User: The target is an ester cyclase from Caulobacter, possibly just one domain of it, and the site is a patch of helices and neighbouring loops. The binder is a nanobody.

Target sequence: MSSDAAHEFIRRFTDFINSGDPKLAPELVSTDAIFHAPGTPAPLSGPDGYLELLAMLRSAFSDVRWVLEEAVAEGDKIAARFGMSGTNDGSFMGAPPTGKAFQVTSMAFYKLSGGKIVEERGLPDMLSILQQIGLVPQPS

Starting nanobody: QVQLVESGGGLVQPGGRLRLSCAASGFDERLALMQWYRQSPGTERELVAAIYLFSGRTDYGDSVKGRFTISRDNAKTTVYLEMNSLKPEDTATYYCSAFDYADKYWGRGTQVTVSS

The predicted pose of the binder on its target:
């Protein structure tokens, strides 16, 4: 995949994850795709699985948002870095909402086939999220 | 009109059981997630159980694990909460919530009272 095509894909994918438009999911996510999500022992799959992953996040952070900061591509892989933000207005990891906001970095690797995602492995700065929303003490 | 209607609450003795239902109607889009919350006077709402409607995956609050079971009717947008081995501390108003991906909706609640 060309660098231009990869950057166009990841911009469009960023718009999708911020909008959650269910009509875009099958255009960007393969029916064979596998996603690894916190708290799920088995990976979610396909376009509906990805929408369910987004719903899991939005149930805890209804205003969650990603801002694409950089991406690099080689072969069939894209690595992306996002600014990620939200407000804790729903239960998260078994804890009641705190009403506090967070702003962190999140990174993910995407594997593509046929112009669609076939795998995502994401790693948000989870400790910083937990500290900012008040579920873990911040270092002084 | 979007509507969530809970039913099945009531008065029950400790060690008893109840089954709550939440019927969802009027949604234009597929629901992604349905949840049960509860609230006692003077406390925040706490998550009791969740079910993800595509995968069937469930999640539970620590205080109810092993005693409560969330399930759904595959033919209808209705979820259930089977509540076994009820304790006085389970006394609360139980609320259904649903998420259609864009917005979160709440029912009016049903009262569960566990008293000897």

How do they meet?

Model: The structures and outcomes here are all model predictions, with no experimental testing behind them. Numbering runs sequentially along each chain, without an antibody scheme.

The site centres on the target's helical stretch from Asp48 to Ser59, flanked by loops around Asp21 and Ala42. The nanobody's CDR2 lies against Glu52, CDR1 reaches Asp48, and CDR3 meets Ala55 and Arg58. Each candidate is built on the baseline, the best design so far, and compared with it.

User: Is the candidate with the binder's Arg30 changed to Phe a weaker or stronger predicted partner?

Model: Weaker, it appears. Arg30, in CDR1, forms a salt bridge with the target's Asp48, and with Phe the model cannot place the nanobody reliably. Losing that charge pairing is a plausible cause.

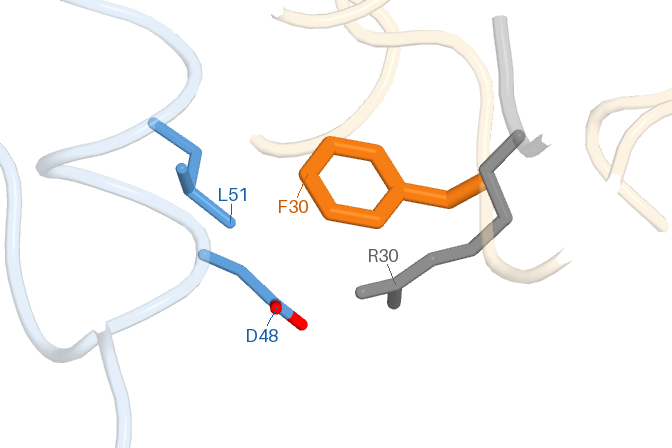
Arg30 to Phe near the target's Asp48 and Leu51, with the old side chain gray, the new one orange and target residues blue. In every panel, a dashed line is a polar contact in that particular model; only those that persist from model to model count as bonds in the text.

User: Would Tyr52 to Ile, in the binder's CDR2, be preferred over the baseline?

Model: No, the baseline is predicted to bind far better. Tyr52 rests against the target's Glu52 and Met56, while the Ile candidate has no dependable docking. Ile is hydrophobic but branches right beside the backbone, which may be an awkward shape here.

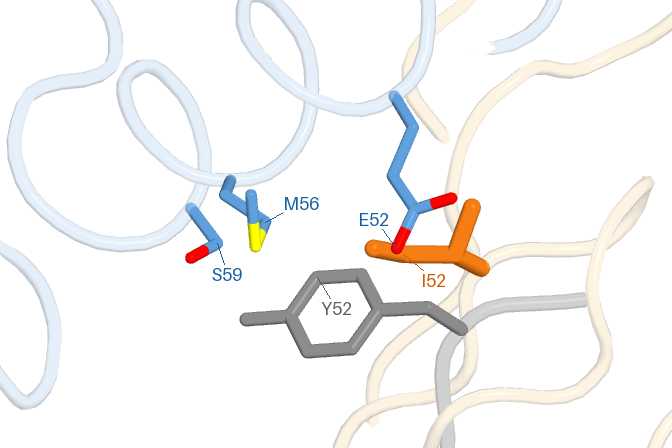
Tyr52 to Ile beside the target's Glu52, Met56 and Ser59.

User: Predict the consequence of changing the same Tyr52 to Arg.

Model: Probably weaker engagement. Arg could in principle pair with the target's Glu52, but no trustworthy arrangement emerges. A charged group may be a poor replacement for a ring lying against the target's nonpolar Met56.

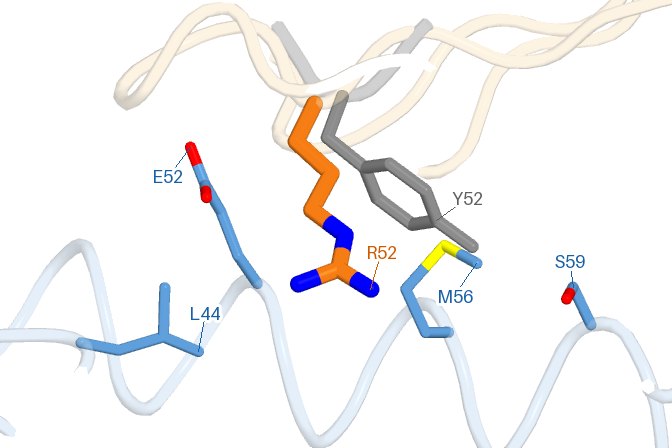
Tyr52 to Arg among the target's Leu44, Glu52, Met56 and Ser59.

User: How do Phe54 to Leu, Ser55 to Glu and Tyr101 to Arg together affect complex formation?

Model: It is predicted to be strongly disfavoured. In the baseline, Phe54 covers the target's Asp48 and Gly49, both Phe54 and Ser55 hydrogen-bond to its Glu52, and Tyr101 in CDR3 grazes its Gly20, Leu51 and Arg58. The candidate's placement is uncertain. The new Glu might repel Glu52, but no single change can be blamed.

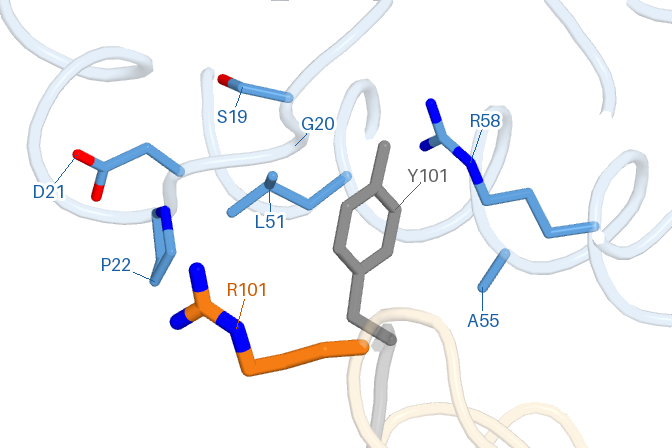
Tyr101 to Arg, overlaid on the baseline pose, near the target's Gly20, Leu51 and Arg58.

User: Is the combination of Ala32 to Gly, Ser55 to Asp and Tyr101 to Ser favourable?

Model: No, it is predicted to be highly unfavourable. Ala32, in CDR1, only brushes the target's Ala55, and the candidate yields no reliable complex. An acid again replaces the serine that bonds to the target's Glu52, though trimming the other side chains could matter too.

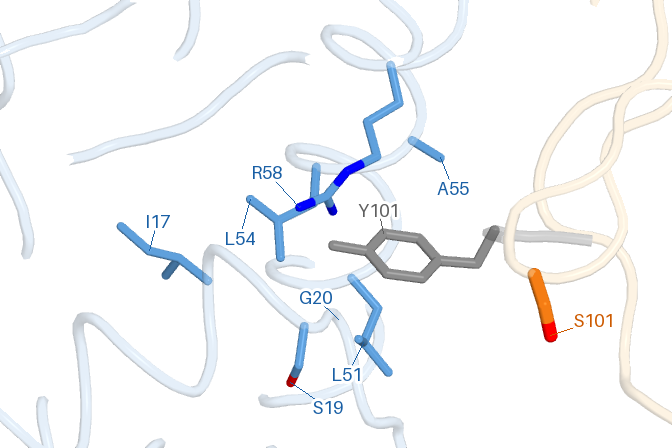
Tyr101 to Ser, overlaid on the baseline pose, near the target's Gly20, Leu51 and Arg58.

User: Does Tyr52 to Asn make a weaker or stronger predicted partner?

Model: Much weaker, it appears. The model finds no convincing fit. Asn is short and polar, so it probably cannot replace the ring's contact with the target's Met56 and the stem of its Glu52.

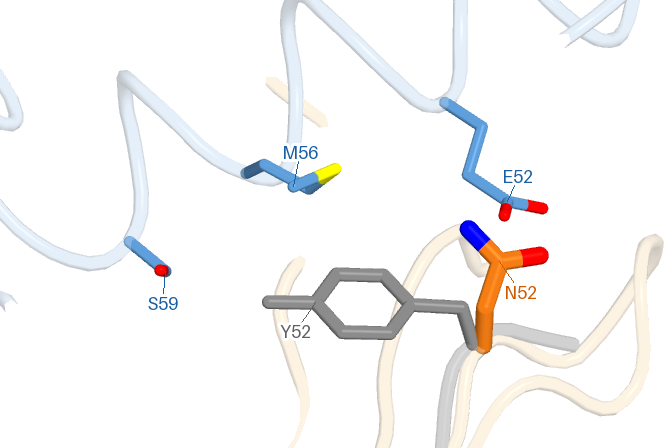
Tyr52 to Asn, overlaid on the baseline pose, with the target's Glu52, Met56 and Ser59.

User: Would Leu33 to Lys be preferred over the baseline?

Model: No, the baseline is expected to bind far better. Leu33, in CDR1, makes only glancing contact with the target's Ala55 and Ser59, yet Lys leaves the docking unresolved. Neither target residue can offset a positive charge, which may explain the cost.

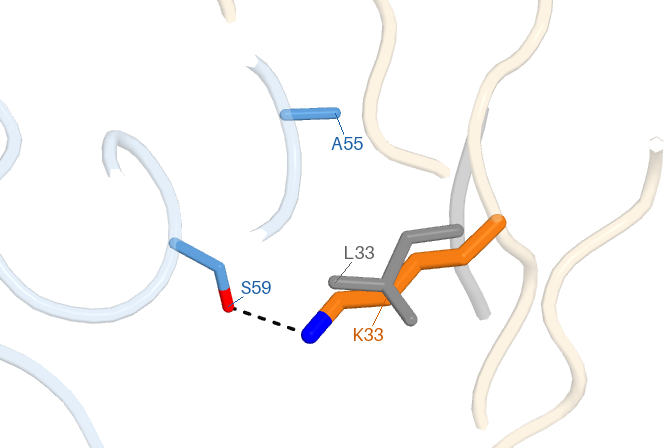
Leu33 to Lys facing the target's Ala55 and Ser59.

User: Predict the consequence of Phe99 to Glu.

Model: Probably weaker engagement. Phe99, in CDR3, lies against the target's Ala55 and Arg58. Glu might seem a natural partner for that arginine, but no dependable complex results, suggesting that a ring suits this spot better than an acid.

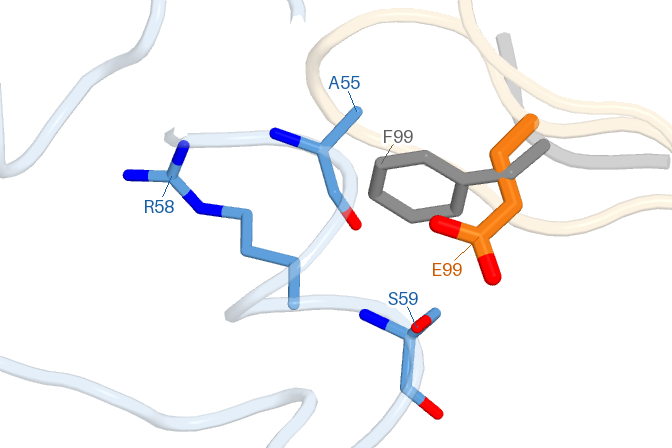
Phe99 to Glu near the target's Ala55, Arg58 and Ser59.

User: What do Arg30 to Lys, Leu33 to Phe and Phe99 to His together do to complex formation?

Model: They are predicted to leave it about the same. Lys30 keeps the salt bridge with the target's Asp48, and Phe33 sits more fully against its Ala55 and Ser59, while His99 has no consistent contact. A gain and a loss may cancel, and the baseline stays.

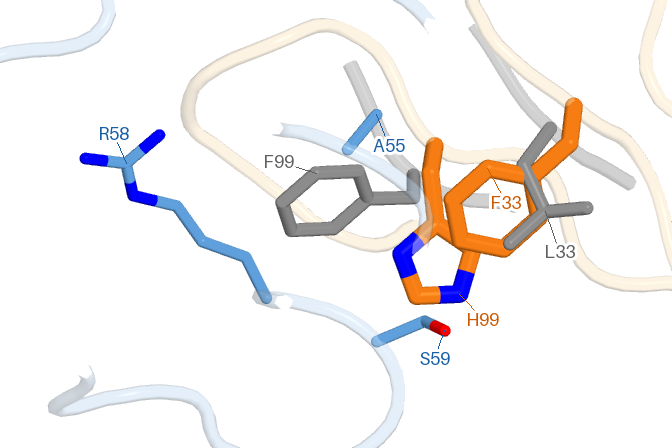
Leu33 to Phe and Phe99 to His beside the target's Ala55, Arg58 and Ser59.

User: Is Phe54 to His a favourable change?

Model: Neutral, by prediction. His54 hydrogen-bonds to the target's Asp48 and leans on Asp48 and Glu52, and the binder's Leu33 settles onto Ala55. The backbone bond to Glu52 and the contact with Gly49 drop out, so this looks like an even trade. Phe stays.

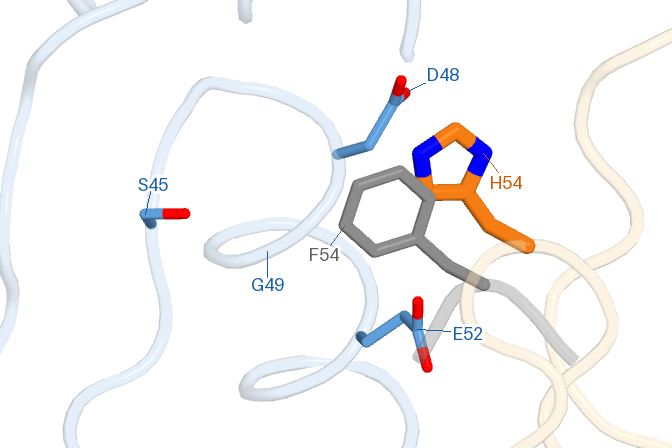
Phe54 to His near the target's Asp48, Gly49 and Glu52.

User: Does Phe99 to Tyr make a weaker or stronger predicted partner?

Model: Apparently neither. Tyr meets the target's Ala55 and Arg58 just as Phe does, and its hydroxyl finds no evident partner. The baseline keeps Phe.

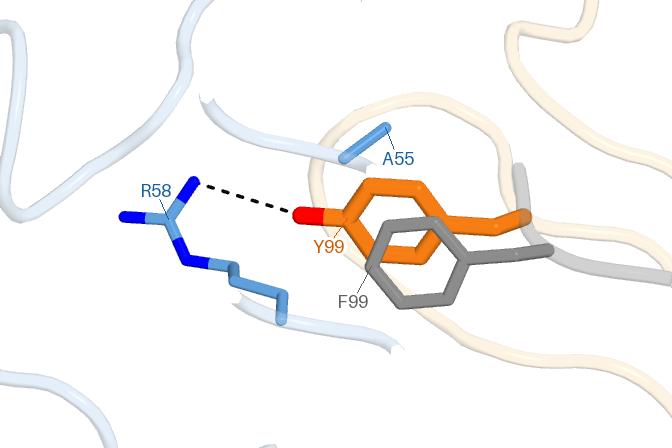
Phe99 to Tyr against the target's Ala55 and Arg58.

User: Would Tyr52 to Leu be preferred over the baseline?

Model: Yes, it is predicted to bind better, and it becomes the baseline. Leu keeps the contacts with the target's Glu52 and Met56. Elsewhere, the binder's Ala32 and Leu33 settle against Glu52 and Ala55 respectively, and its Arg57 hydrogen-bonds to the backbone of Ala42.

A smaller nonpolar side chain may let the loops sit closer. Given the result with Ile, shape seems to matter as well, since Leu branches farther from the backbone.

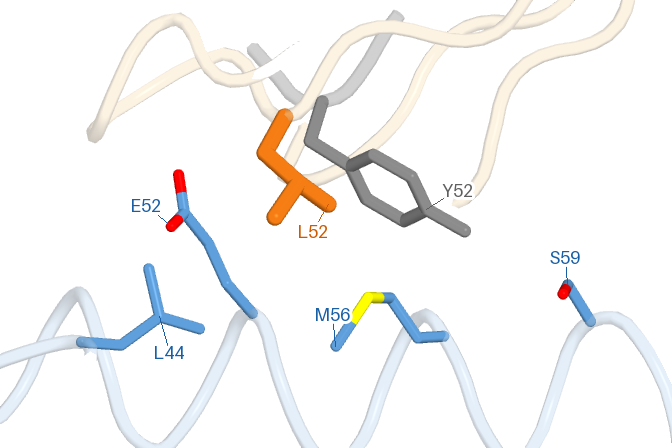
Tyr52 to Leu among the target's Leu44, Glu52, Met56 and Ser59.

User: Predict the consequence of Ser55 to Thr in the binder.

Model: Probably much weaker engagement. Ser55 hydrogen-bonds to the target's Glu52 through both backbone and side chain. Thr retains the hydroxyl, yet the model loses any clear placement. The extra methyl may crowd the site or distort the CDR2 turn.

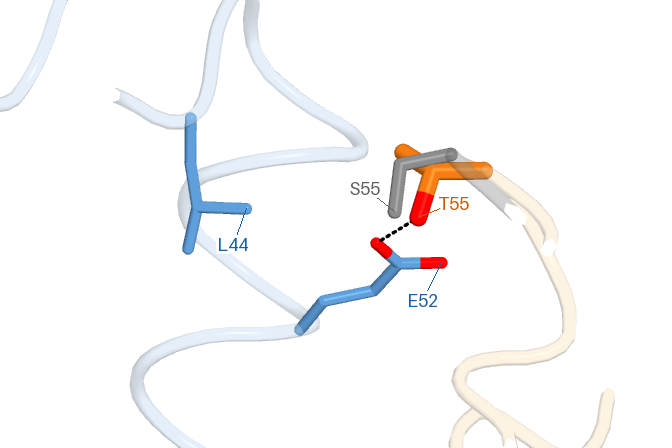
Ser55 to Thr beside the target's Leu44 and Glu52.

User: How does Asp100 to Tyr affect complex formation?

Model: It is predicted to be strongly favoured, and this candidate is the new baseline. Neither residue at this CDR3 position keeps steady contact with the target, so the effect looks indirect. The binder's Ala32 and Phe54 now reach the target's Leu51, while Tyr101 leaves Leu51 and meets Asp21. A salt bridge from the binder's Glu29 to the target's Lys23 is lost.

Tyr may reshape CDR3, or removing an acid may help near an acidic surface. The contacts do not settle which.

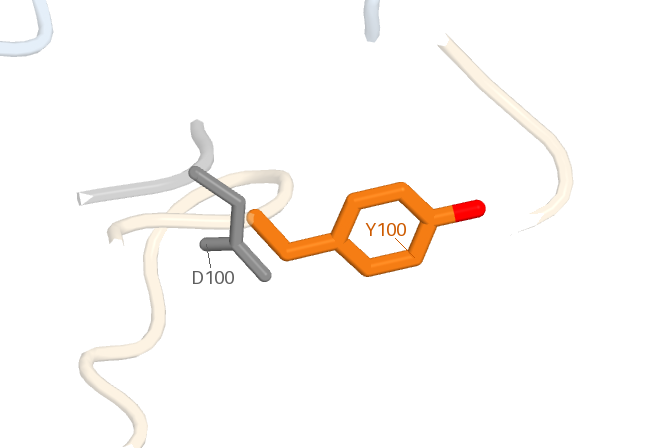
Asp100 to Tyr, with no target residue close enough to be drawn.

User: Is the combination of Glu29 to Ser, Leu31 to Pro and Lys104 to Arg favourable?

Model: Yes, it is predicted to be favourable, and all three carry forward. Arg104, in CDR3, hydrogen-bonds to the backbone of the target's Ser59, where Lys had no lasting contact. In CDR1, Glu29 lay against the target's Pro22 and Lys23, whereas Ser only skims Pro22. Neither Leu31 nor Pro31 holds a contact, and the binder's Arg30 loses its salt bridge to Asp48.

The new bond may help, and Pro may stiffen CDR1, but their contributions cannot be separated.

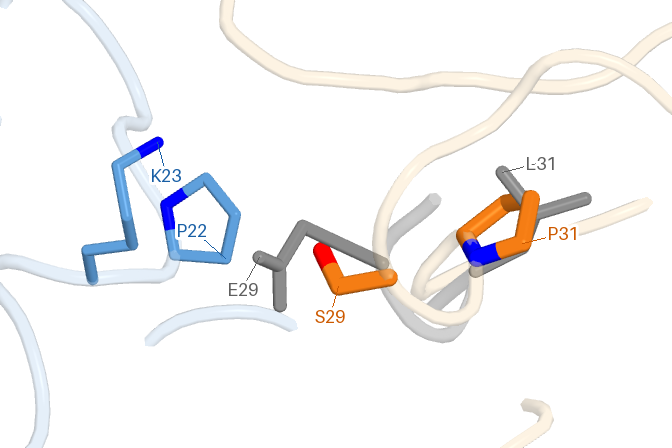
Glu29 to Ser and Leu31 to Pro near the target's Pro22 and Lys23.

User: Do Leu53 to Arg, Ser55 to Asp and Tyr101 to Arg make a weaker or stronger predicted partner?

Model: Much weaker, it appears. Leu53, in CDR2, is only lightly in touch with the target's Glu52, but Ser55 bonds to it. Tyr101 now lies along the target's Gly20, Asp21 and Pro22 and hydrogen-bonds to Asp21 and Lys23. The candidate has no reliable docking, and changing either Ser55 or Tyr101 could account for that, with Arg53 also a possibility.

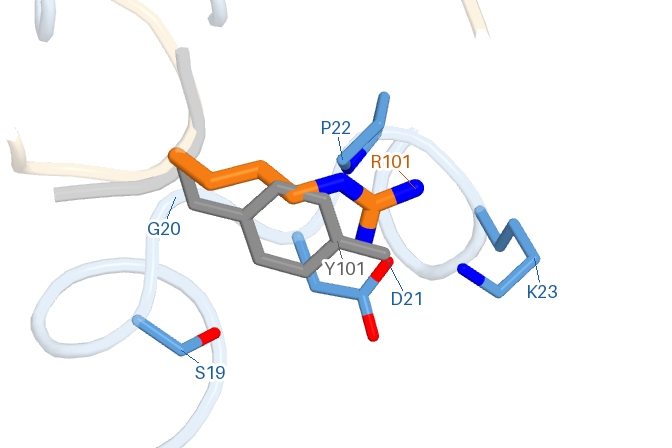
Tyr101 to Arg, overlaid on the baseline pose, along the target's Ser19 to Lys23.

User: Would Arg104 to Tyr be preferred over the baseline?

Model: No, the baseline is predicted to bind far better. Tyr keeps the hydrogen bond to the backbone of the target's Ser59 and even rests against that residue, while the binder's Ala102 stops leaning on the target's Ser19. These shifts hardly explain so large a drop, but they suggest that the bond alone is not enough.

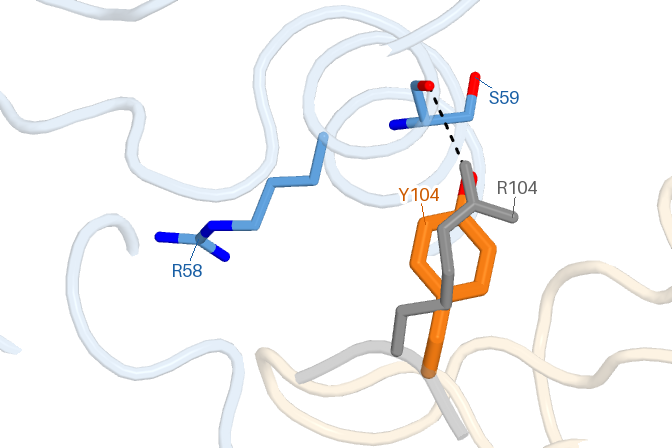
Arg104 to Tyr near the target's Arg58 and Ser59.

User: Predict the consequence of Leu52 to Tyr, Tyr100 to Asp and Arg104 to Lys together.

Model: Probably much weaker engagement. All three restore starting residues. Tyr52 still meets the target's Glu52 and Met56, but Asp100 lacks the faint contact Tyr100 has by now with its Pro22, and Lys104 merely grazes its Ser59. The binder's Tyr101 returns to Leu51, giving up its bonds to Asp21 and Lys23, and Ala32 loses Leu51. This fits the earlier gains at positions 52 and 100, without isolating any one change.

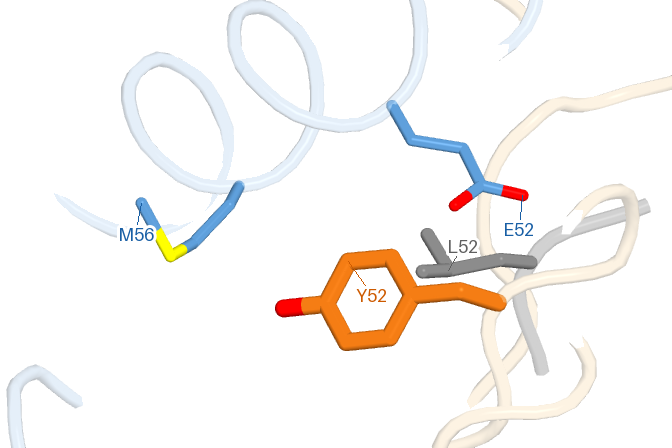
Leu52 to Tyr against the target's Glu52 and Met56.

User: Which design comes out best overall?

Model: The one carrying Glu29 to Ser, Leu31 to Pro, Tyr52 to Leu, Asp100 to Tyr and Lys104 to Arg. It is predicted to bind far better than the starting nanobody, with a confidently modelled interface.

Final sequence: QVQLVESGGGLVQPGGRLRLSCAASGFDSRPALMQWYRQSPGTERELVAAILLFSGRTDYGDSVKGRFTISRDNAKTTVYLEMNSLKPEDTATYYCSAFYYADRYWGRGTQVTVSS

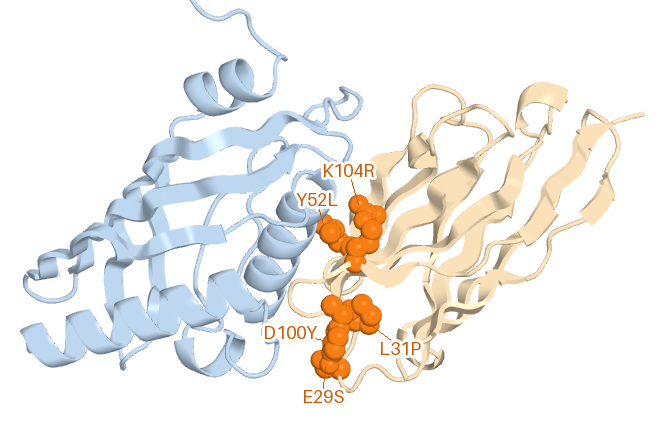
The final complex, with the target pale blue, the binder pale orange and the side chains that differ from the start as orange spheres.

User: What does this target want from a binder?

Model: The predictions favour a close fit around the target's Glu52. On the binder, that means nonpolar Leu at 52 against Met56, a ring such as Phe or His at 54, and Ser at 55 for hydrogen bonding. Ala32 and Leu33 cover the target's Leu51 and Ala55, while Arg57 and framework Leu47 reach its Ala42 and Ser91 respectively.

In CDR3, they favour Phe or Tyr at 99 against the target's Arg58, and Tyr at 100, apparently for an indirect effect. The best design also has Tyr101 along the target's Gly20 to Lys23, Ala102 bonded backbone to backbone with its Ser19, and Arg104 at its Ser59.

The binder changes to avoid, by prediction, are Ile, Asn or Arg at 52, Thr at 55, Lys at 33, Glu at 99, Tyr at 104 and, at least in the starting design, Phe at 30. Acids at 55 and replacements for Tyr101 are suspect too, though they appear only in combinations.